An arginine on a strand of the target, a RelE/ParE family toxin from a Sphingobacteriaceae type II toxin-antitoxin system, rests against two framework phenylalanines of the starting nanobody.

Target sequence: MAKRRLVISRSAYLDIDRIVEFNNTRNQSDTYSKKIIKGLFSYFNVLIVNPNIGIKTNDPKVLLLVWDLFYILYEVSNNLIIILSIYHQKENLKR

Starting nanobody: QVQLQESGGGLVQPGGSLRLSCAASGRTFSIIATSWFRQAPGKEREFVAVAYKIGGFTFYADSVQGRFTVSRDDAKNTVYLQMNSLKPEDTAVYYCAIQDLDSEEDTFDYWGQGTQVTVSS

Modelled complex:
């Protein structure tokens, strides 16, 4: 079993921060955002074990993992799994 | 800019323990992750562990999983690497590196000078 280092890109980190701030502000509580973070990082560990479980996207280097209400875009290389972006399924994003 | 200072290296016998420190100064509020890497003579630098600021999440290389623990002290802007059950193959220069929110490129933008860990009888 090959183990790769997981890297959260600057863009993905800002995405997580945006999601946390949105939910903390809306809920006036960090309870839900803590669950989101715990779930996301649990699934990052799944990618380390099974890096090719994602769905192919239009970009051949980019895979999509769906978790709960979130899309996680990531890239797999020889030594790295790079989390590229994270967004909520209801965000108005161009695909 | 961020400055990193590693400390805590030294000579230890197999089975022993050391705690490395990585103290950050400067614009530390923009640090999003702190990692430890190591490089043994004649080998490529390898990843050891990372601590993310969000969620307090950590990841470890297989070779150190269960023996090393990375932790953060936000009040001191310091990240620690607790190394237990040390083996001769852990002998290396250990570097800390940070991923900065304000940097435009790469995973880890700033590196410390390194601290030597030697595990020998």
């Amino acid at each position: 079993m090959a183990k790769r280092r997981l890297v959260i890109s600057r863009s993905a980190y800002l995405d997580i921060d945006r999601i946390v701030e949105f939910n903390n502000t809306r809920n006036q509580s960090d309870t839900y955002s803590k669950k989101i973070i715990k779930g996301l990082f649990s699934y990052f560990n799944v990618l380390i074990v099974n890096p090719n479980i994602g769905i192919k996207t239009n970009d051949p280097k980019v895979l999509l993992l769906v978790w709960d209400l979130f899309y996680i875009l990531y890239e797999v290389s020889n030594n790295l799994i790079i989390i590229l972006s994270i967004y909520h399924q209801k965000e108005n994003l161009k695909r | 800019q961020v400055q990193l200072q590693e400390s805590g290296g030294g000579l230890v016998q197999p089975g022993g323990s050391l705690r490395l420190s990585c103290a950050a100064s400067g614009r530390t509020f923009s640090i999003i992750a702190t990692s430890w890497f190591r490089q043994a003579p004649g080998k490529e630098r390898e990843f050891v562990a990372v601590a993310y600021k969000i969620g307090g999440f950590t990841f470890y290389a297989d070779s150190v999983q269960g023996r090393f623990t990375v932790s953060r002290d936000d009040a001191k802007n310091t990240v620690y690497l607790q190394m237990n059950s040390l083996k001769p193959e852990d002998t290396a220069v250990y570097y800390c590196a940070i991923q900065d929110l304000d940097s435009e490129e790469d995973t880890f933008d700033y590196w410390g000078q390194g601290t030597q860990v030697t595990v020998s009888s």

Every structure and binding outcome here is computed, and none comes from measurement. Numbering is sequential along each chain, and residues belong to the binder unless marked as the target's. Each round changes the parent, the best design so far.

## Round 1

What happens to affinity when I32F+F59Q is introduced? Predicted affinity rises sharply, and this variant becomes the parent. In CDR1, Phe32 keeps the contact with target Tyr13 and adds target Arg10. In CDR2, Gln59 gives up packing against target Leu6, Phe41 and Asn45 but hydrogen-bonds to the backbone of target Arg4 and Leu6. An amide plausibly suits this exposed backbone, though neither change is tested alone.

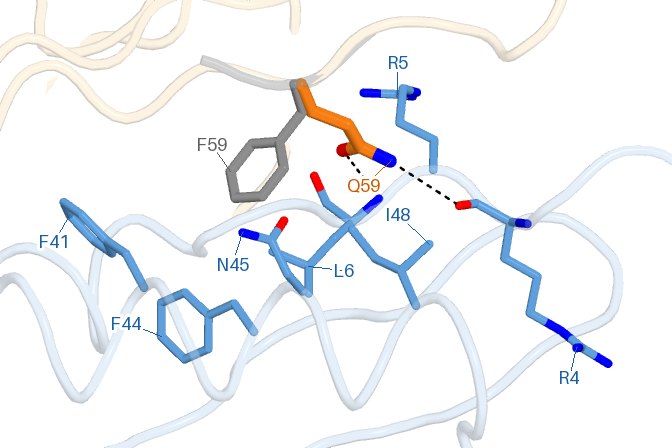
F59Q near target Arg4, Leu6 and Ile48, with the old side chain gray, the new one orange and target residues blue. Here and below, any dashes link polar atoms that lie close in one sampled model; the text counts only contacts that most of the models share.

## Round 2

Is the D100G variant worse at binding than the parent? Yes, it is predicted to be worse. This CDR3 position only grazes target Arg10 before and after, so contacts do not explain the loss. Glycine may loosen the loop.

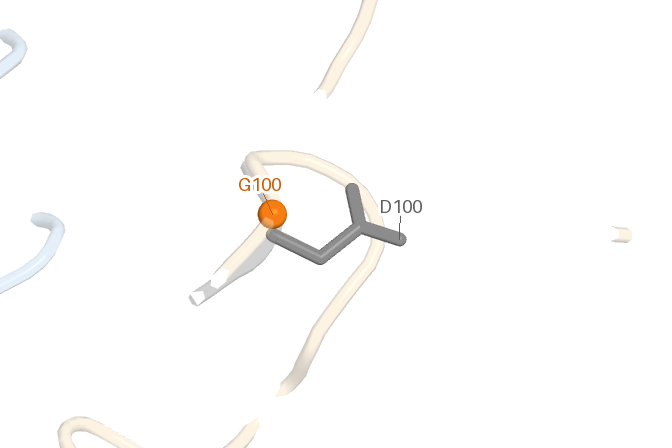
D100G, with no target residue close enough to be drawn.

## Round 3

Does I54K+F57M make the association less stable? Yes, the modelled association weakens. In CDR2, Lys54 adds a salt bridge to target Asp17 and contact with target Ile16, while Met57 keeps target Phe41 and Phe44 but loses target Leu6. Losing the ring may outweigh the new charge pair, but either change could be responsible.

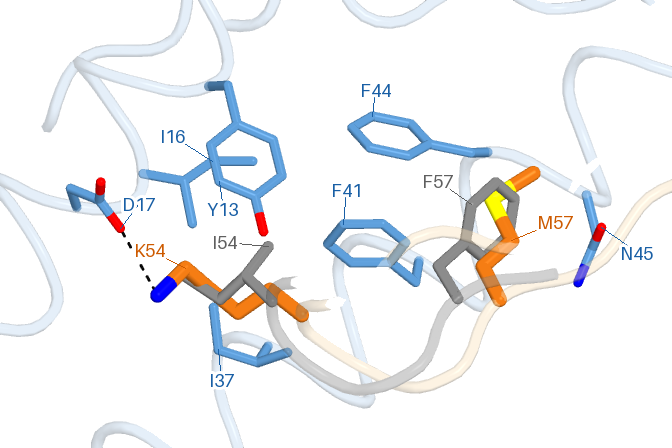
I54K+F57M near target Tyr13, Asp17, Phe41 and Phe44.

## Round 4

Relative to the parent, is the F57L variant a tighter or a looser binder? Looser, by prediction. Phe57 lies against target Leu6, Phe41 and Phe44, whereas leucine reaches only target Phe41. Gln59 also loses target Ile48. This hydrophobic patch seems to need a broad aromatic ring.

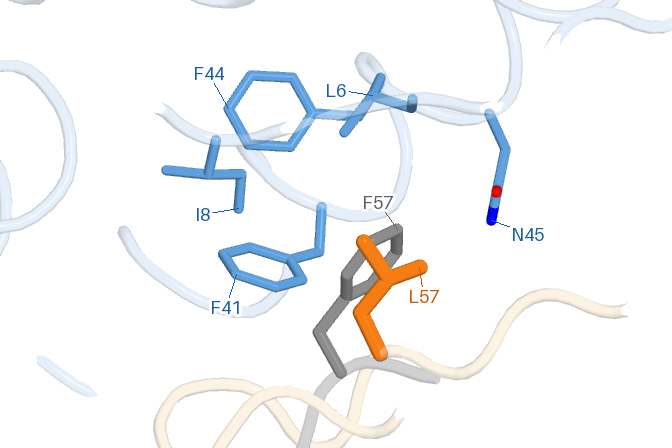
F57L near target Leu6, Phe41 and Phe44.

## Round 5

Is the D100Y+D106M variant a poorer binder than the parent? Yes, it is predicted to be far poorer. In the parent, Asp100 skims target Arg10 and Asp106 sits against target Ser9. The variant cannot be placed reliably, so its contacts are unknown. Larger, uncharged side chains may suit this polar spot badly.

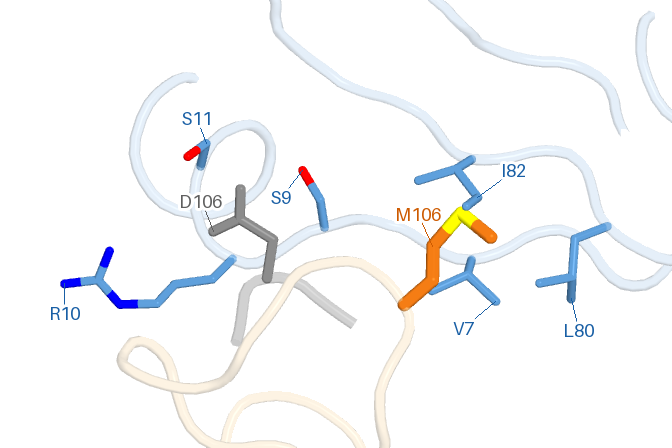
D106M, laid onto the parent's pose, near target Ser9, Arg10 and Ser11.

## Round 6

What happens to affinity with L101Y+D109N in CDR3? Computed affinity falls. Tyr101 keeps target Leu14 and adds packing against target Arg10 and Tyr13, but the Ile54 backbone loses its hydrogen bond to target Tyr13, and contacts with target Phe44 and Ile48 disappear. The larger ring may displace CDR2. Position 109 makes no lasting contact in either form, yet could still contribute.

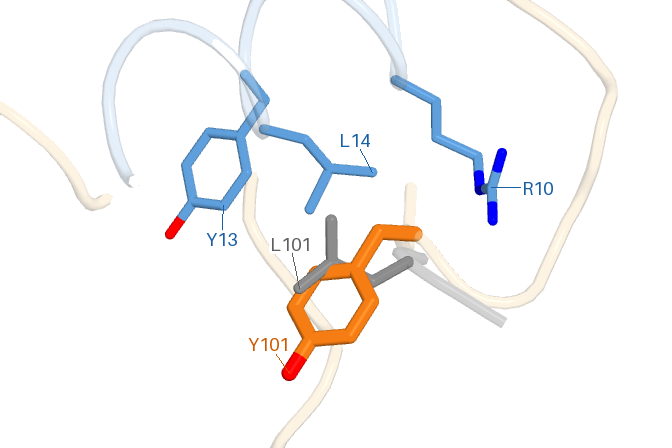
L101Y near target Arg10, Tyr13 and Leu14.

## Round 7

Is the Y52Q+F57V variant worse at binding than the parent? Yes, far worse in the prediction, with no dependable binding position. In the parent's CDR2, Tyr52 hydrogen-bonds to the backbone of target Ile8 and touches target Ile8 and Tyr13, while Phe57 covers the hydrophobic patch. Removing both rings probably strips away too much support.

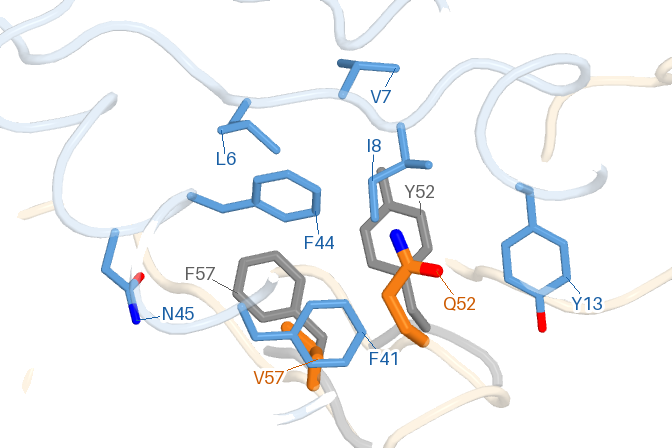
Y52Q+F57V, laid onto the parent's pose, near target Ile8, Tyr13 and Phe41.

## Round 8

Does I54L make the association less stable? No, predicted stability is about the same, and the parent stays. Leucine preserves the backbone hydrogen bond to target Tyr13 and the packing against target Tyr13 and Ile37. It also reaches target Ile16, without evident benefit. The site appears to accept either branched hydrophobic shape.

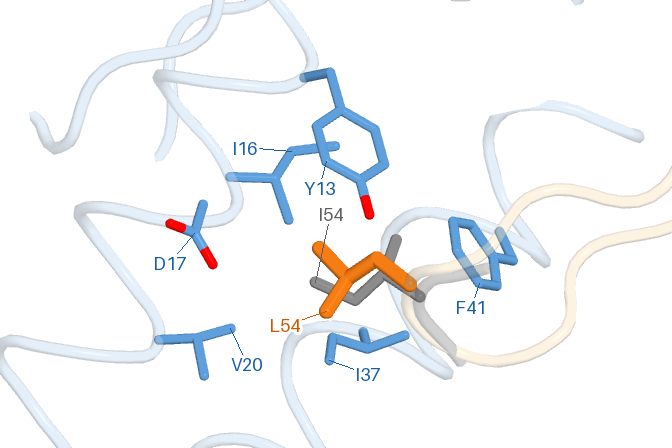
I54L near target Tyr13, Ile16 and Ile37.

## Round 9

Is the L101G variant a tighter or a looser binder than the parent? It is expected to be looser. The backbone hydrogen bond to target Arg10 survives, but glycine has no side chain to cover target Leu14. CDR2 suffers the same losses as in round 6, suggesting that Leu101 helps seat the wider interface.

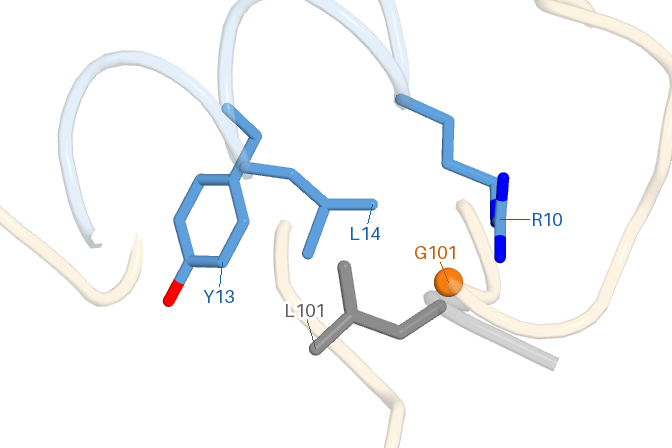
L101G near target Arg10, Tyr13 and Leu14.

## Round 10

Is the G55P+F57V variant a poorer binder than the parent? Yes, far poorer by prediction, and no convincing complex emerges. Gly55 only brushes target Ile37 and Phe41, but proline could distort CDR2, and valine is probably too short to span the patch under Phe57. Their effects cannot be separated.

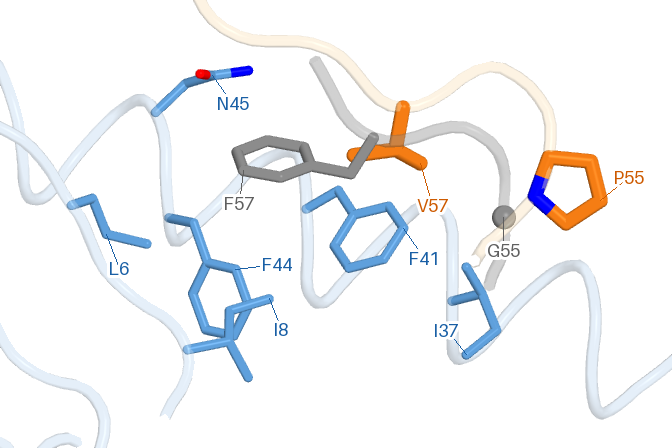
G55P+F57V, laid onto the parent's pose, near target Ile37, Phe41 and Phe44.

## Round 11

What happens to affinity when L101F is introduced? Predicted affinity falls steeply. The ring leaves target Leu14 for target Arg10 and Tyr13. Despite some gains elsewhere, Phe32 loses target Arg10, Phe57 loses target Phe44, and Ile54 loses its bond to target Tyr13. That bond breaks in every variant at 101, suggesting that leucine's size fits best.

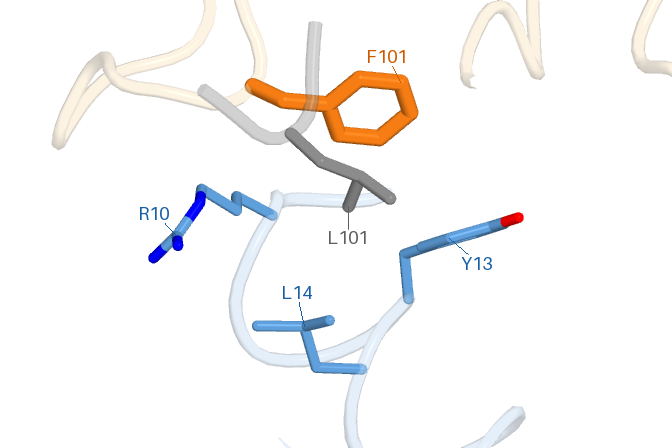
L101F near target Arg10, Tyr13 and Leu14.

## Round 12

Is the F57L+D106G variant worse at binding than the parent? Yes, it is computed to be far worse, and its placement is uncertain. F57L alone costs less, so removing Asp106 from beside target Ser9 probably adds to the damage.

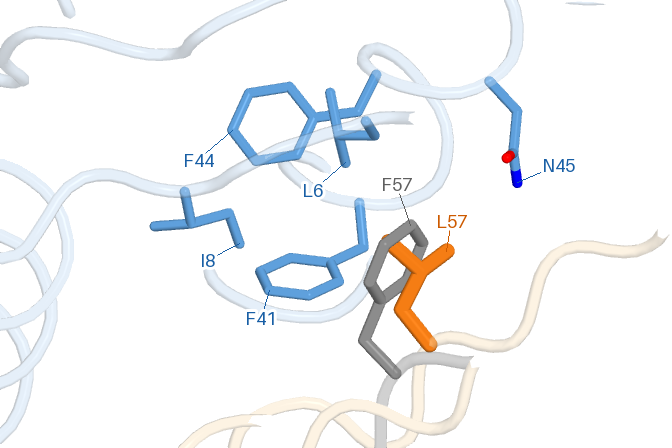
F57L near target Leu6, Phe41 and Phe44.

## Round 13

Does F108K make the association less stable? No, the modelled association becomes more stable, and this variant is the new parent. Neither residue at this CDR3 position contacts the target steadily, so the effect is presumably indirect. Asp106 gains a hydrogen bond to target Ser9, Ile54 reaches target Ile16 and Leu101 reaches target Tyr13, although Phe57 loses target Phe44.

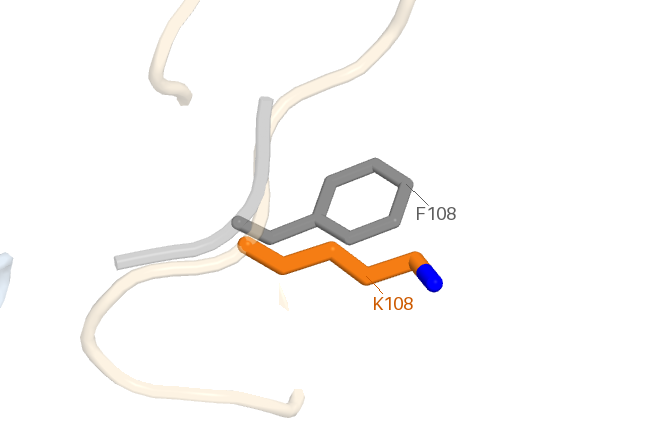
F108K, with no target residue close enough to be drawn.

## Round 14

Relative to the parent, is the F57L+Q99A variant tighter or looser? Much looser, by prediction, with no trustworthy bound arrangement. Leucine replaces the ring lying against target Leu6 and Phe41, and alanine cannot reproduce the hydrogen bond from CDR3's Gln99 to the backbone of target Ile8. Both losses may matter.

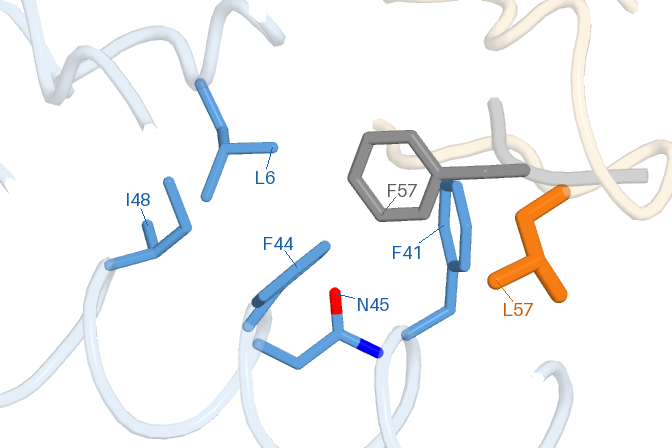
F57L near target Leu6, Phe41, Phe44 and Ile48.

## Round 15

Is the S35N+D109E variant a poorer binder than the parent? No, it is predicted to be better and becomes the parent. Neither Ser35 nor Asp109 holds a steady contact. Now Asn35 in CDR1 hydrogen-bonds to target Arg5, and Glu109 forms a salt bridge with it. The longer side chains seem to bring the arginine within reach, though their shares of the gain are unknown. Phe57 also regains target Phe44, while Leu101 loses target Tyr13.

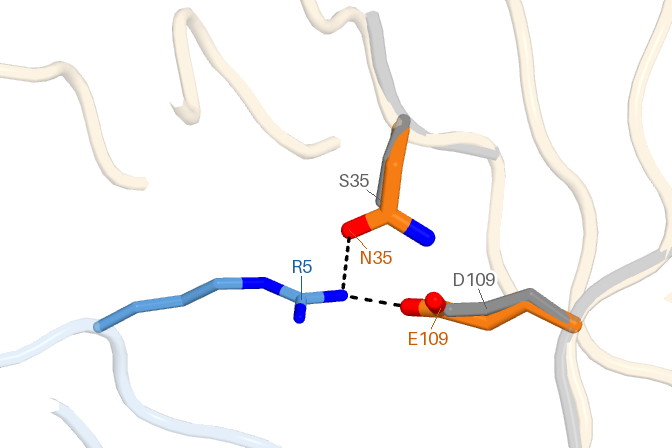
S35N+D109E near target Arg5.

## Round 16

What happens to affinity with F57Y+Q99L? Predicted affinity drops sharply. Tyr57 gains a hydrogen bond to target Asn45 but loses target Phe44. Leu99 forfeits the bond to the backbone of target Ile8 and scarcely meets target Arg5, which loses its contacts with Asn35, Phe37 and Gln59. Disruption along this strand is a likely cause, though neither change is isolated.

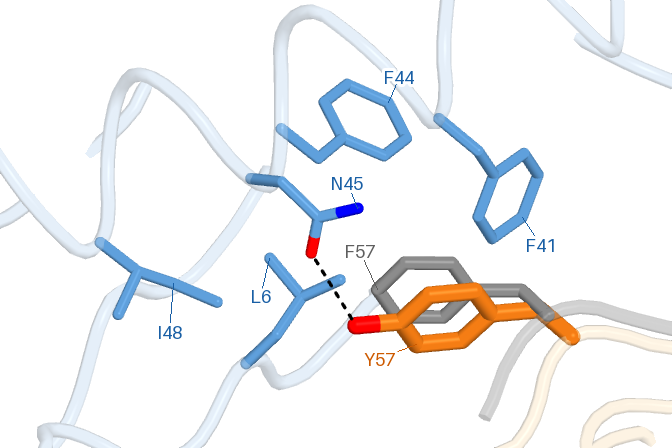
F57Y near target Leu6, Phe41, Phe44 and Asn45.

## What this target wants

The best design comes from round 15. It carries I32F+S35N+F59Q+F108K+D109E and is predicted to bind far better than the start, with a confidently modelled interface.

Final nanobody: QVQLQESGGGLVQPGGSLRLSCAASGRTFSIFATNWFRQAPGKEREFVAVAYKIGGFTQYADSVQGRFTVSRDDAKNTVYLQMNSLKPEDTAVYYCAIQDLDSEEDTKEYWGQGTQVTVSS

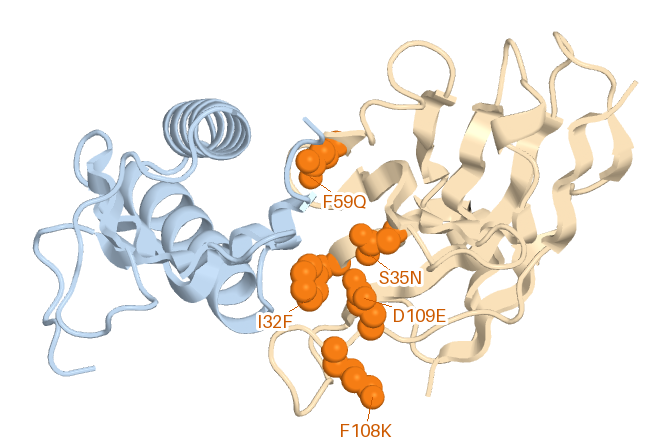
The whole final complex, with the target pale blue, the binder pale orange and side chains that differ from the start as orange spheres.

The predictions favor polar partners along the target's strand and its flanks: Gln59 for the backbone of target Arg4 and Leu6, Tyr52 and Gln99 for that of target Ile8, and Asp106 for target Ser9 and Ser11. Asn35, Glu109, Phe37 and Phe47 surround target Arg5, while Asp62 pairs with target Lys3.

On the helices, they favor well-sized hydrophobic side chains: Phe57 over target Phe41 and Phe44, Leu101 against target Leu14, and Phe32 with isoleucine or leucine at 54 around target Tyr13. Lysine is preferred to phenylalanine at 108.

They disfavor smaller side chains at 57, rings or glycine at 101, and glycine at 100. Replacing Tyr52, Gly55, Gln99 or Asp106 also looks risky, although that evidence comes only from paired changes.